A three-helix minibinder on a STAS domain: substitutions at a helical interface

The target, a STAS domain-containing protein from Actinomadura (the sequence may be one domain of it): MDDSLKLSTRYVDTALTIAVAGDLDFATAQQLLGCLDSVLAQLARQRSNGNGVGTVERLDIDTSGITFIDAYGLGVLVTLRNRARGHRLPLRLTAVPPAVHRLLTITGTRDQFLSGSENGRDARPRSLS
The binder at the outset, a minibinder of 73 residues: DNEDDFDDEFNKFIFKFIKKLKKLAKKKGKKASKKIKELIEKVLEKMKKRGNRETIAEISKILSKIIYILIKN

Folding the sequences together gives this model.
């Protein structure tokens, strides 16, 4: 199991996407936690200064490159969601590969991240009251 | 400081996760269920000592063995 994890970020429409490739486990998970915390801090500063992107409405974790995930990696994903929620940003997993899907399914955490269709918005309007 | 907060969050996650693992283990054969229960006891013992990063790494390895048994069986 390599300790390499490749992370990249991009702003697409109203989502800030963090793409994750490689193994997400105890050896690599701190890189993802650090990346998310940096992103959230940057967004919070931009909102406070009025200089920000202004329209980031959600965080997406593109998991298409994840080749392995263990129990620690799952705990990290839950923590990412909780921290994003503290900044009032929904967090979704996208392009979920079989290894991640199997972990989410067996552990019963699938609905936290894969609420039905990610393209379906019939239960939640875009604007918040 | 922030790492301590995450480790506390991970410990709470583990307790909730253990309840789910016990339920899932009941659906498996007798040998797999017994092995999963033994591994859960090891996790709980390590959690009582509330340790450093090495203890968390050990817990994570045991939990991943349990998941592997659940997937394979």
């Amino acid at each position: 199991m390599d300790d390499s994890l490749k992370l990249s970020t991009r702003y697409v429409d109203t989502a800030l996407t963090i793409a994750v490739a490689g193994d997400l486990d105890f050896a690599t998970a701190q890189q993802l936690l650090g990346c998310l915390d940096s992103v959230l801090a940057q967004l919070a500063r931009q909102r406070s200064n009025g200089n920000g992107v202004g329209t980031v409405e959600r965080l997406d974790i593109d998991t298409s490159g994840i080749t392995f995930i263990d129990a620690y990696g799952l705990g990290v994903l839950v923590t990412l969601r909780n921290r994003a929620r503290g900044h009032r940003l929904p967090l979704r997993l996208t392009a979920v590969p079989p290894a991640v899907h199997r972990l989410l399914t067996i552990t019963g955490t699938r609905d936290q991240f894969l609420s039905g269709s990610e393209n379906g918005r019939d239960a939640r309007p875009r604007s918040l009251s | 400081d922030n790492e301590d907060d995450f480790d506390d969050e991970f410990n709470k996650f583990i307790f909730k996760f253990i309840k789910k693992l016990k339920k899932l283990a009941k659906k498996k054969g007798k040998k797999a269920s017994k092995k999963i229960k033994e591994l859960i006891e090891k996790v709980l013992e390590k959690m009582k000592k509330r340790g450093n990063r090495e203890t968390i790494a050990e817990i994570s390895k045991i939990l991943s063995k349990i998941i592997y048994i659940l997937i394979k069986n």

STAS domains are small folds best known from bacterial regulators of sigma factors and from sulfate transporters. The surface considered here was built mainly from target helices. Its middle was largely nonpolar, with Leu33, Ala71, Tyr72, Leu74, Gly75, Val76, Val78, Leu103 and Ile106, and Phe26 stood in a nearby loop. Polar groups bordered it: Asp70, Thr79, Arg83, Arg102 and Thr107, along with exposed backbone at Ala71 and Gly108.

The binder met this surface with its first and third helices. From helix 1, Phe6, Phe10, Phe13 and Phe17 lay against the target, and Lys20 hydrogen-bonded to the backbone of Gly108. From helix 3, Arg53, Ile56, Ala57, Ser60, Leu63, Ser64, Ile67 and Leu70 made contact. Both the structures and the verdicts on binding described below were computed from predicted models; none was measured. Each step was compared with the template, meaning the best design up to that point.

The first step was p.Ser64Asn, on helix 3 of the binder. Engagement of the target by this variant was predicted to intensify greatly, and it became the template. Ser64 had made one hydrogen bond, to the backbone of the target's Ala71. Asn64 kept that bond and added another to Asp70, against which it also rested. The likely reason is reach: the longer amide side chain could serve both target residues where the short hydroxyl served one.

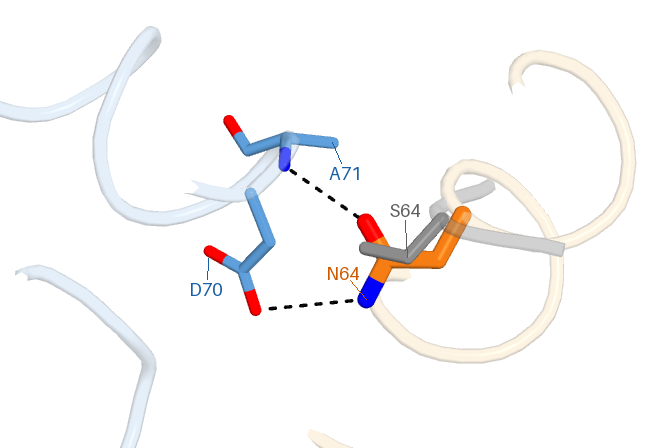
Close-up of p.Ser64Asn beside target residues Asp70 and Ala71, with the old side chain in gray, the new one in orange and the target in blue. Only one of the repeated predictions is pictured each time, with dashes for its possible hydrogen bonds; the description keeps to bonds found in a majority of the models.

What was modelled next was p.Phe17Trp, on helix 1, and it appeared to impair predicted binding to the target. The template stayed as it was. Phe17 had lain against the target's Leu74 and Thr107; Trp17 kept both and reached Ala71 as well. The added contact therefore does not explain the result. A larger ring may have fitted poorly among its neighbors as they then stood, but that is only a guess.

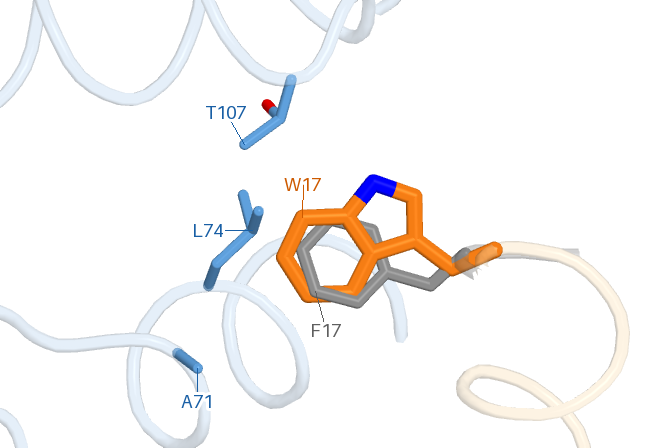
Close-up of p.Phe17Trp beside target residues Ala71, Leu74 and Thr107.

The third step was tagged p.Glu9Asp, again on helix 1; the binder was now expected to bind the target less readily, and the substitution was not kept. Glu9 had touched the target's Thr79 and formed a salt bridge with Arg83, and Asp9 did both. Nearby, the binder's Phe6 gave up Thr79 and touched Gln30 instead. Asp carries the same charge on a shorter side chain, which may have held the pair less comfortably, though the listed contacts hardly differ.

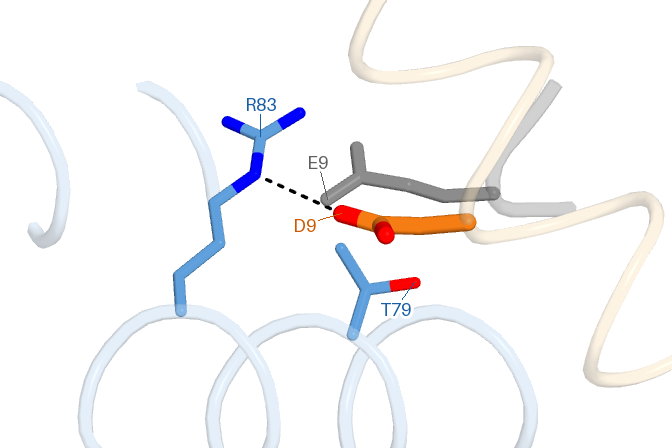
Close-up of p.Glu9Asp beside target residues Thr79 and Arg83.

The same position was then changed by p.Glu9Thr. Engagement of the target by this variant was predicted to wane severely, and the template was unchanged. The model offered no dependable placement for the altered binder, so no new contacts can be read. What Thr9 certainly lacked was the negative charge that Glu9 had set against the target's Arg83, and that loss probably contributed.

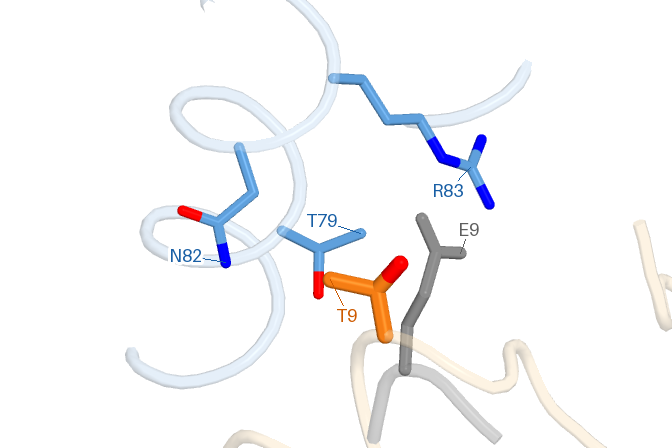
Close-up of p.Glu9Thr beside target residues Thr79, Asn82 and Arg83.

What was modelled in the fifth step was p.Phe17Lys, and it appeared to impair predicted binding to the target by a large margin. It was set aside. Phe17 had covered the target's Leu74 and Thr107, while the complex with Lys17 could not be placed with confidence. A charged side chain in place of an aromatic one is a poor match for a partly nonpolar patch, which is the probable cause.

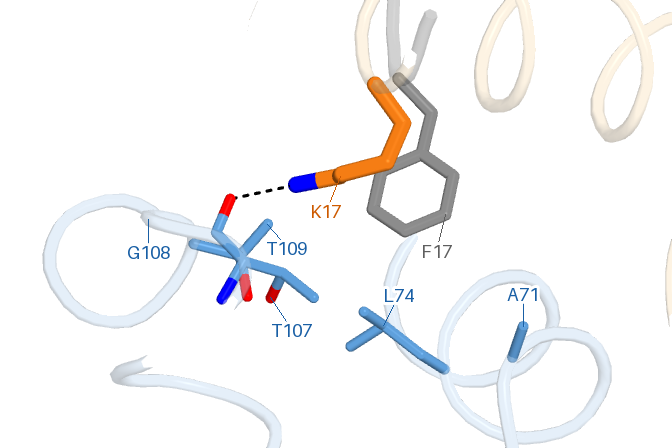
Close-up of p.Phe17Lys beside target residues Ala71, Leu74, Thr107, Gly108 and Thr109.

The sixth step was tagged p.Leu24Phe, near the end of the first helix's contact surface; the binder was now predicted to bind the target less readily, and Leu24 was retained. Leu24 had only grazed the target's Ile106 and Thr107. Phe24 sat firmly against Ile106, and the binder's Lys20 gained contact with Gly108. Since contacts were gained, they do not account for the decline.

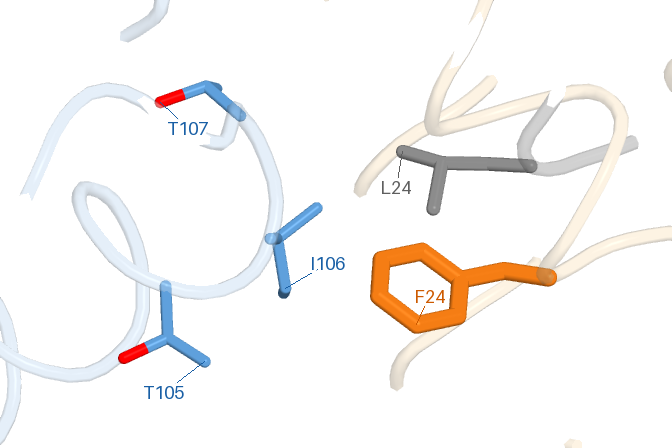
Close-up of p.Leu24Phe beside target residues Thr105, Ile106 and Thr107.

Attention returned to helix 3 with p.Ser60Asn. Engagement of the target by this variant was predicted to intensify, and it was carried forward into the template. Ser60 had scarcely met the target's Tyr72. Asn60 lay against that residue, hydrogen-bonded to its backbone and also bonded to Asp70. The binder's Asn64 lost its own contacts with Asp70, while Ile71 of the binder picked up Arg102. The larger polar side chain probably gained more at this edge than its neighbor gave up.

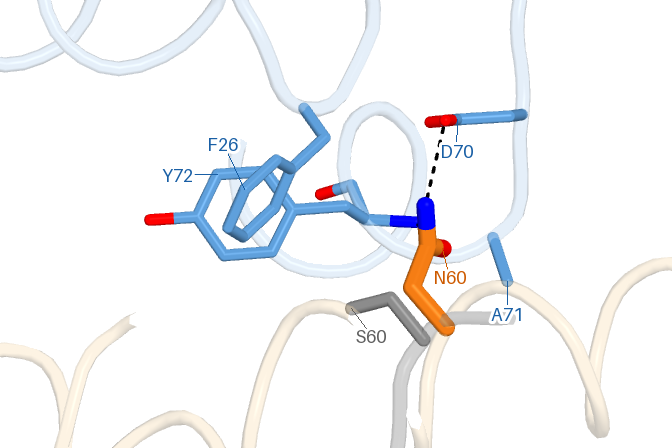
Close-up of p.Ser60Asn beside target residues Phe26, Asp70, Ala71 and Tyr72.

What was modelled in the eighth step was p.Glu9Tyr + p.Phe13Leu + p.Arg53Met + p.Asn60Phe, and it appeared to impair predicted binding to the target heavily. The template stood. Before the change, Glu9 had paired with Arg83 of the target, Phe13 had covered Leu74, Gly75 and Val78, Arg53 had bonded to Tyr72 and to the backbone of Phe26, and Asn60 had bonded to Asp70 and to the backbone of Tyr72. Afterwards no trustworthy arrangement emerged. Three of the four substitutions removed polar or charged partners, which may have mattered, but the blame cannot be divided among them.

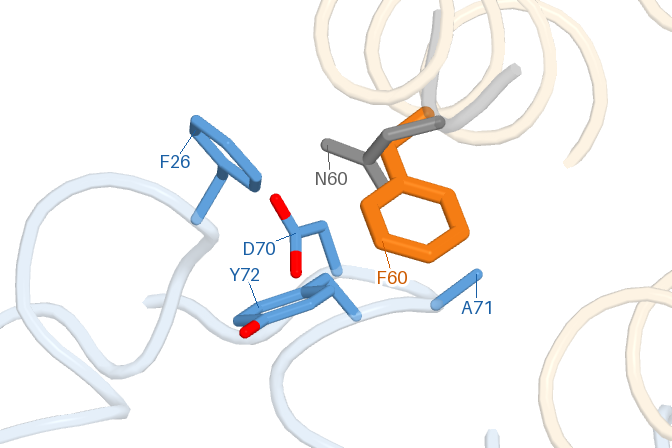
Close-up of p.Asn60Phe, one of four substitutions made together, beside target residues Phe26, Asp70, Ala71 and Tyr72.

The ninth step was tagged p.Asn2Pro + p.Phe17Trp + p.Leu21Phe; the binder was now expected to bind the target more readily, and all three substitutions entered the template. Position 2 had no steady contact before or after. Trp17 touched the target's Ala71, Leu74, Gly75 and Thr107, where Phe17 had met only Thr107, and Phe21 newly reached Ile106 and Thr107. Elsewhere, the binder's Phe13 lost Leu74 and Ile67 lost Ala71. Trp17 alone had been predicted to weaken an earlier template, so its surroundings seem to matter; which of the three substitutions brought the gain is unknown.

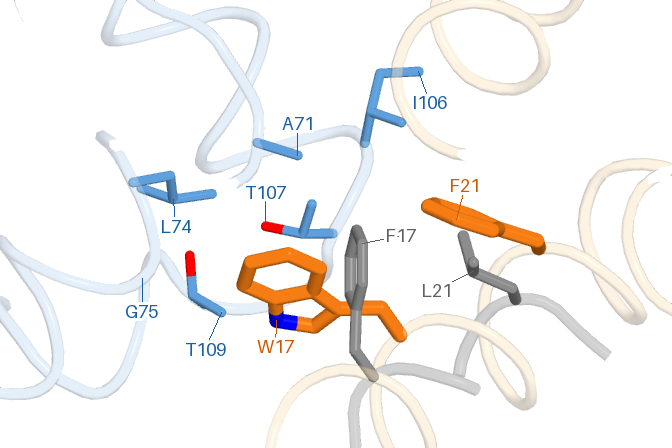
Close-up of p.Phe17Trp and p.Leu21Phe beside target residues Ala71, Leu74, Gly75, Ile106, Thr107 and Thr109.

The next step combined p.Glu3Asp + p.Phe13Tyr + p.Arg53Leu + p.Asn64Leu. Engagement of the target by this variant was predicted to wane severely, and nothing was kept. Glu3 had barely reached Gln30 of the target. Phe13 had lain on Gly75 and Val78, Arg53 had held Phe26 and Tyr72, and Asn64 had bonded to the backbone of Ala71. With the substitutions in place, the complex had no reliable pose. Leucine cannot replace the side-chain hydrogen bonds of Arg53 or Asn64, a plausible part of the loss, but the step does not separate its four changes.

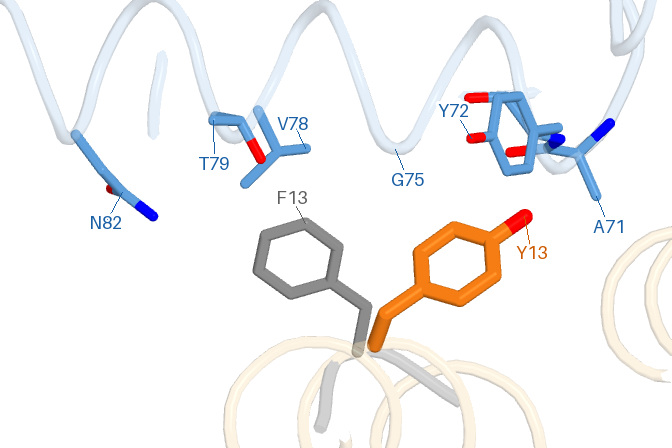
Close-up of p.Phe13Tyr, with the variant laid onto the earlier design's pose, beside target residues Ala71, Tyr72, Gly75, Val78, Thr79 and Asn82.

What was modelled in the eleventh step was p.Asp7Arg + p.Ala57Gly + p.Asn64Leu + p.Ile71Val, and it appeared to impair predicted binding to the target by a wide margin. The template was left alone. Asp7 had hydrogen-bonded to the target's Tyr72, Ala57 had touched Phe26, Asn64 had bonded to the backbone of Ala71, and Ile71 had rested on Arg102 and Ile106. None of the replacements could be placed confidently. Losing the polar group at position 64 may again have hurt, though it was not tested alone.

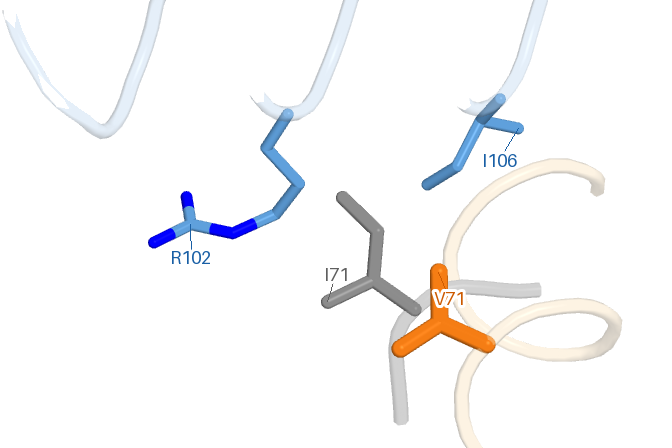
Close-up of p.Ile71Val, one of four substitutions made together, beside target residues Arg102 and Ile106.

The twelfth step was tagged p.Phe6Val + p.Trp17Gln + p.Arg53Lys; the binder was now predicted to bind the target far less readily, and the template held. Here the contacts could be read. Phe6 had covered the target's Leu33, Tyr72, Gly75, Val76 and Thr79, whereas Val6 kept only Leu33. Gln17 retained Thr107, with a hydrogen bond to its backbone, but lost Ala71, Leu74 and Gly75. Lys53 made only faint contact where Arg53 had bonded to Tyr72 and to the backbone of Phe26. The shared loss of side-chain size or aromatic surface at positions 6 and 17 is a likely factor, with the individual shares unresolved.

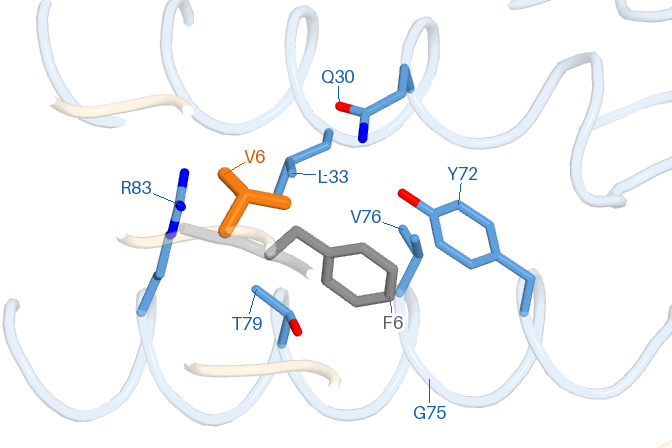
Close-up of p.Phe6Val, one of three substitutions made together, beside target residues Gln30, Leu33, Tyr72, Gly75, Val76, Thr79 and Arg83.

Then came p.Glu9Pro + p.Phe21Ile + p.Leu63Phe + p.Asn64Phe. Engagement of the target by this variant was predicted to wane severely, and the template did not change. Glu9 had made its salt bridge with the target's Arg83, Phe21 had met Ile106 and Thr107, Leu63 had touched Ala71, and Asn64 had bonded to that residue's backbone. The new complex could not be positioned with confidence. Proline tends to disrupt a helix and also removes the charge at position 9, so it is a reasonable suspect, but not an isolated one.

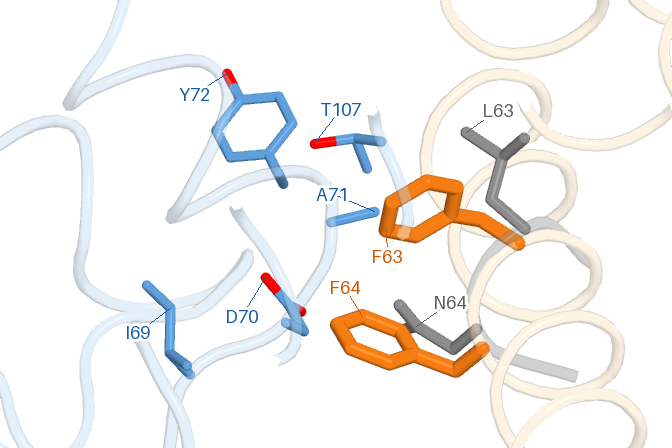
Close-up of p.Asn64Phe and p.Leu63Phe, with the variant laid onto the earlier design's pose, beside target residues Ile69, Asp70, Ala71, Tyr72 and Thr107.

What was modelled in the fourteenth step was p.Lys72Ala, in the loop at the binder's end, and it appeared to leave predicted binding to the target about the same. The substitution was not adopted. Neither Lys72 nor Ala72 had a steady contact with the target, which fits the absence of any clear effect.

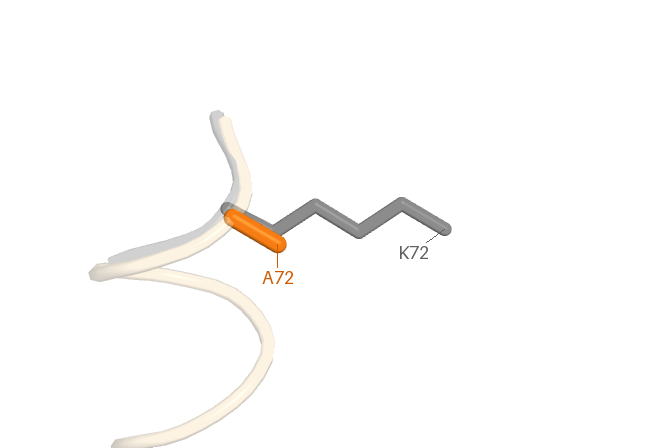
Close-up of p.Lys72Ala, with no target residue near enough to be drawn.

The fifteenth step was tagged p.Asp7Asn + p.Lys46Leu + p.Lys61Gln + p.Ile67Phe; the binder was now expected to bind the target more readily, and all four substitutions joined the template. Ile67 had touched only Leu103 of the target, while Phe67 covered Ala71, Leu103, Ile106 and Thr107. Asn7 lost the hydrogen bond that Asp7 had made to Tyr72, and positions 46 and 61 met nothing steadily before or after. Asn60 of the binder added a bond to the backbone of Ala71, and Asn64 regained contact with Asp70. The broader aromatic side chain at 67 is the most visible gain, but the step does not prove it was the cause.

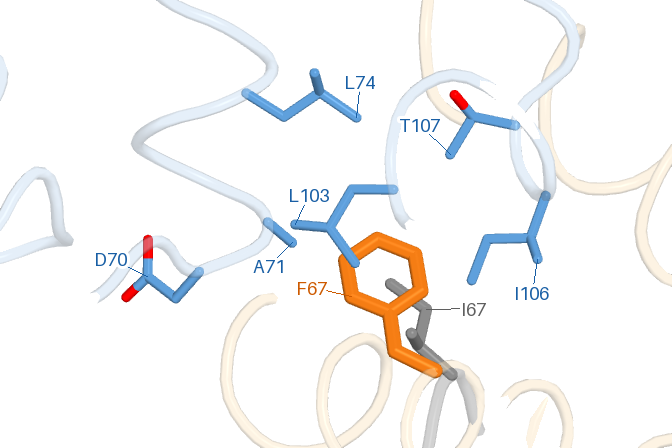
Close-up of p.Ile67Phe, one of four substitutions made together, beside target residues Asp70, Ala71, Leu74, Leu103, Ile106 and Thr107.

The sixteenth step was p.Leu63Thr. Engagement of the target by this variant was predicted to persist about unchanged, and Leu63 stayed in the template. Both Leu63 and Thr63 touched the target's Ala71. A few contacts elsewhere disappeared, among them the bond from the binder's Asn60 to the backbone of Ala71. Because Ala71 is small, either side chain may have sufficed beside it.

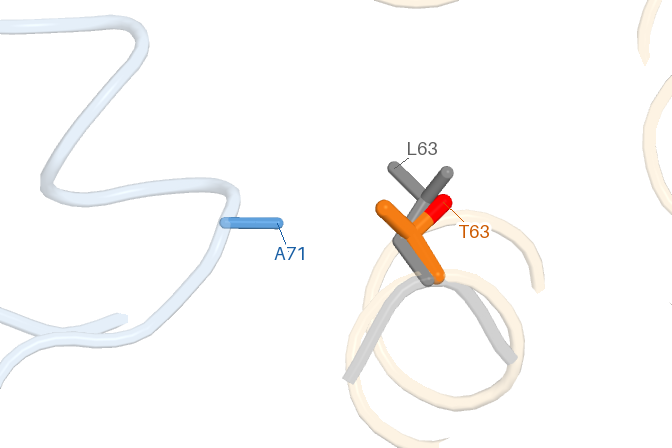
Close-up of p.Leu63Thr beside target residue Ala71.

What was modelled in the seventeenth step was p.Trp17His + p.Lys20Trp + p.Ala57Ile + p.Phe67Thr, and it appeared to impair predicted binding to the target greatly. The template was retained. Trp17 had spanned the target's Ala71, Leu74, Gly75, Thr107 and Thr109, Lys20 had lain by Thr107 and Gly108, Ala57 had touched Phe26, and Phe67 had covered Ala71, Leu103, Ile106 and Thr107. No dependable pose remained to show what replaced them. The smaller side chains at 17 and 67 probably gave up nonpolar cover, although the four effects cannot be told apart.

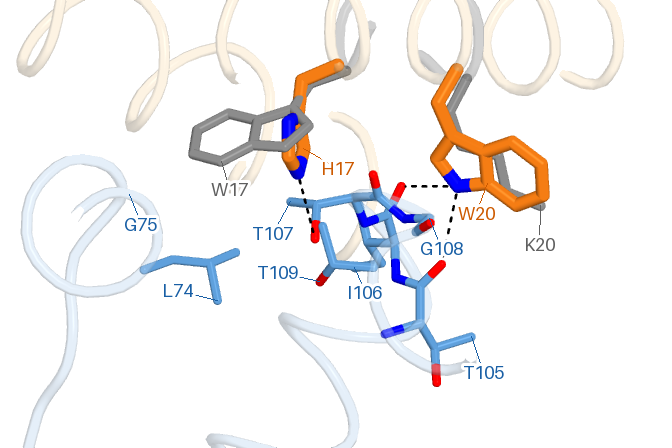
Close-up of p.Trp17His and p.Lys20Trp, two of four substitutions made together, beside target residues Leu74, Gly75, Thr105, Ile106, Thr107, Gly108 and Thr109.

The best design overall was therefore the template set at the fifteenth step, predicted to bind far better than the starting design: DPEDDFNDEFNKFIFKWIKKFKKLAKKKGKKASKKIKELIEKVLELMKKRGNRETIAEINQILNKIFYILIKN

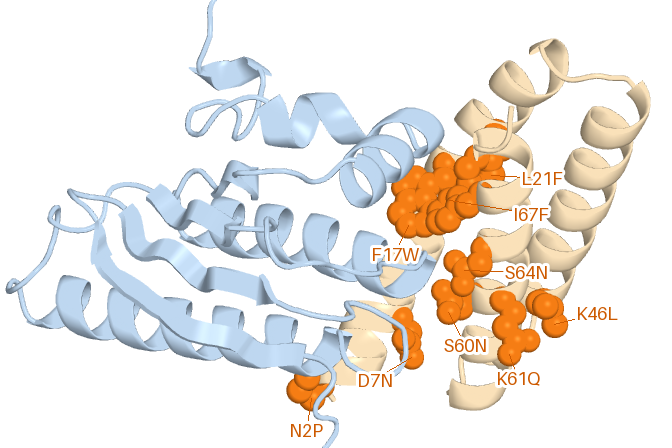
The whole complex, with the target in pale blue, the binder in pale orange and the side chains that differ from the start shown as orange spheres.

Taken together, the predictions favor a binder that lays two helices across this target, with aromatic side chains over the nonpolar middle and well-placed polar groups at the edges. On helix 1, Phe6, Phe10 and Phe13 cover the region from Leu33 through Tyr72 and Gly75 to Val78 and Thr79. Replacements at 6 and 13 appeared only in combinations that fared much worse, so keeping Phe there is prudent rather than proven. Position 17 favors a large aromatic: Lys alone was strongly disfavored, while Trp did poorly by itself and well alongside Phe21 and Pro2. Phe67, facing Ala71, Leu103 and Ile106, also came with a predicted gain, but again in company.

Position 9 favors Glu opposite Arg83. Asp was predicted to be worse and Thr much worse, so both the charge and the length appear to count. On helix 3, Asn at 60 and at 64 has the clearest support, since each was favored when introduced alone; they address Asp70 and the backbone of Ala71 and Tyr72. Large nonpolar side chains at these two positions occurred only in heavily disfavored combinations. Arg53, beside Phe26, is likewise best kept, with the same caution.

Position 63 tolerates either Leu or Thr, and Lys72 seems free to vary. Leu24 is better left alone, even though Phe offered more contact. That result, like the first trial of Trp17, carries a general lesson: an added contact does not guarantee better predicted binding, and a substitution should be judged in the setting where it will be used.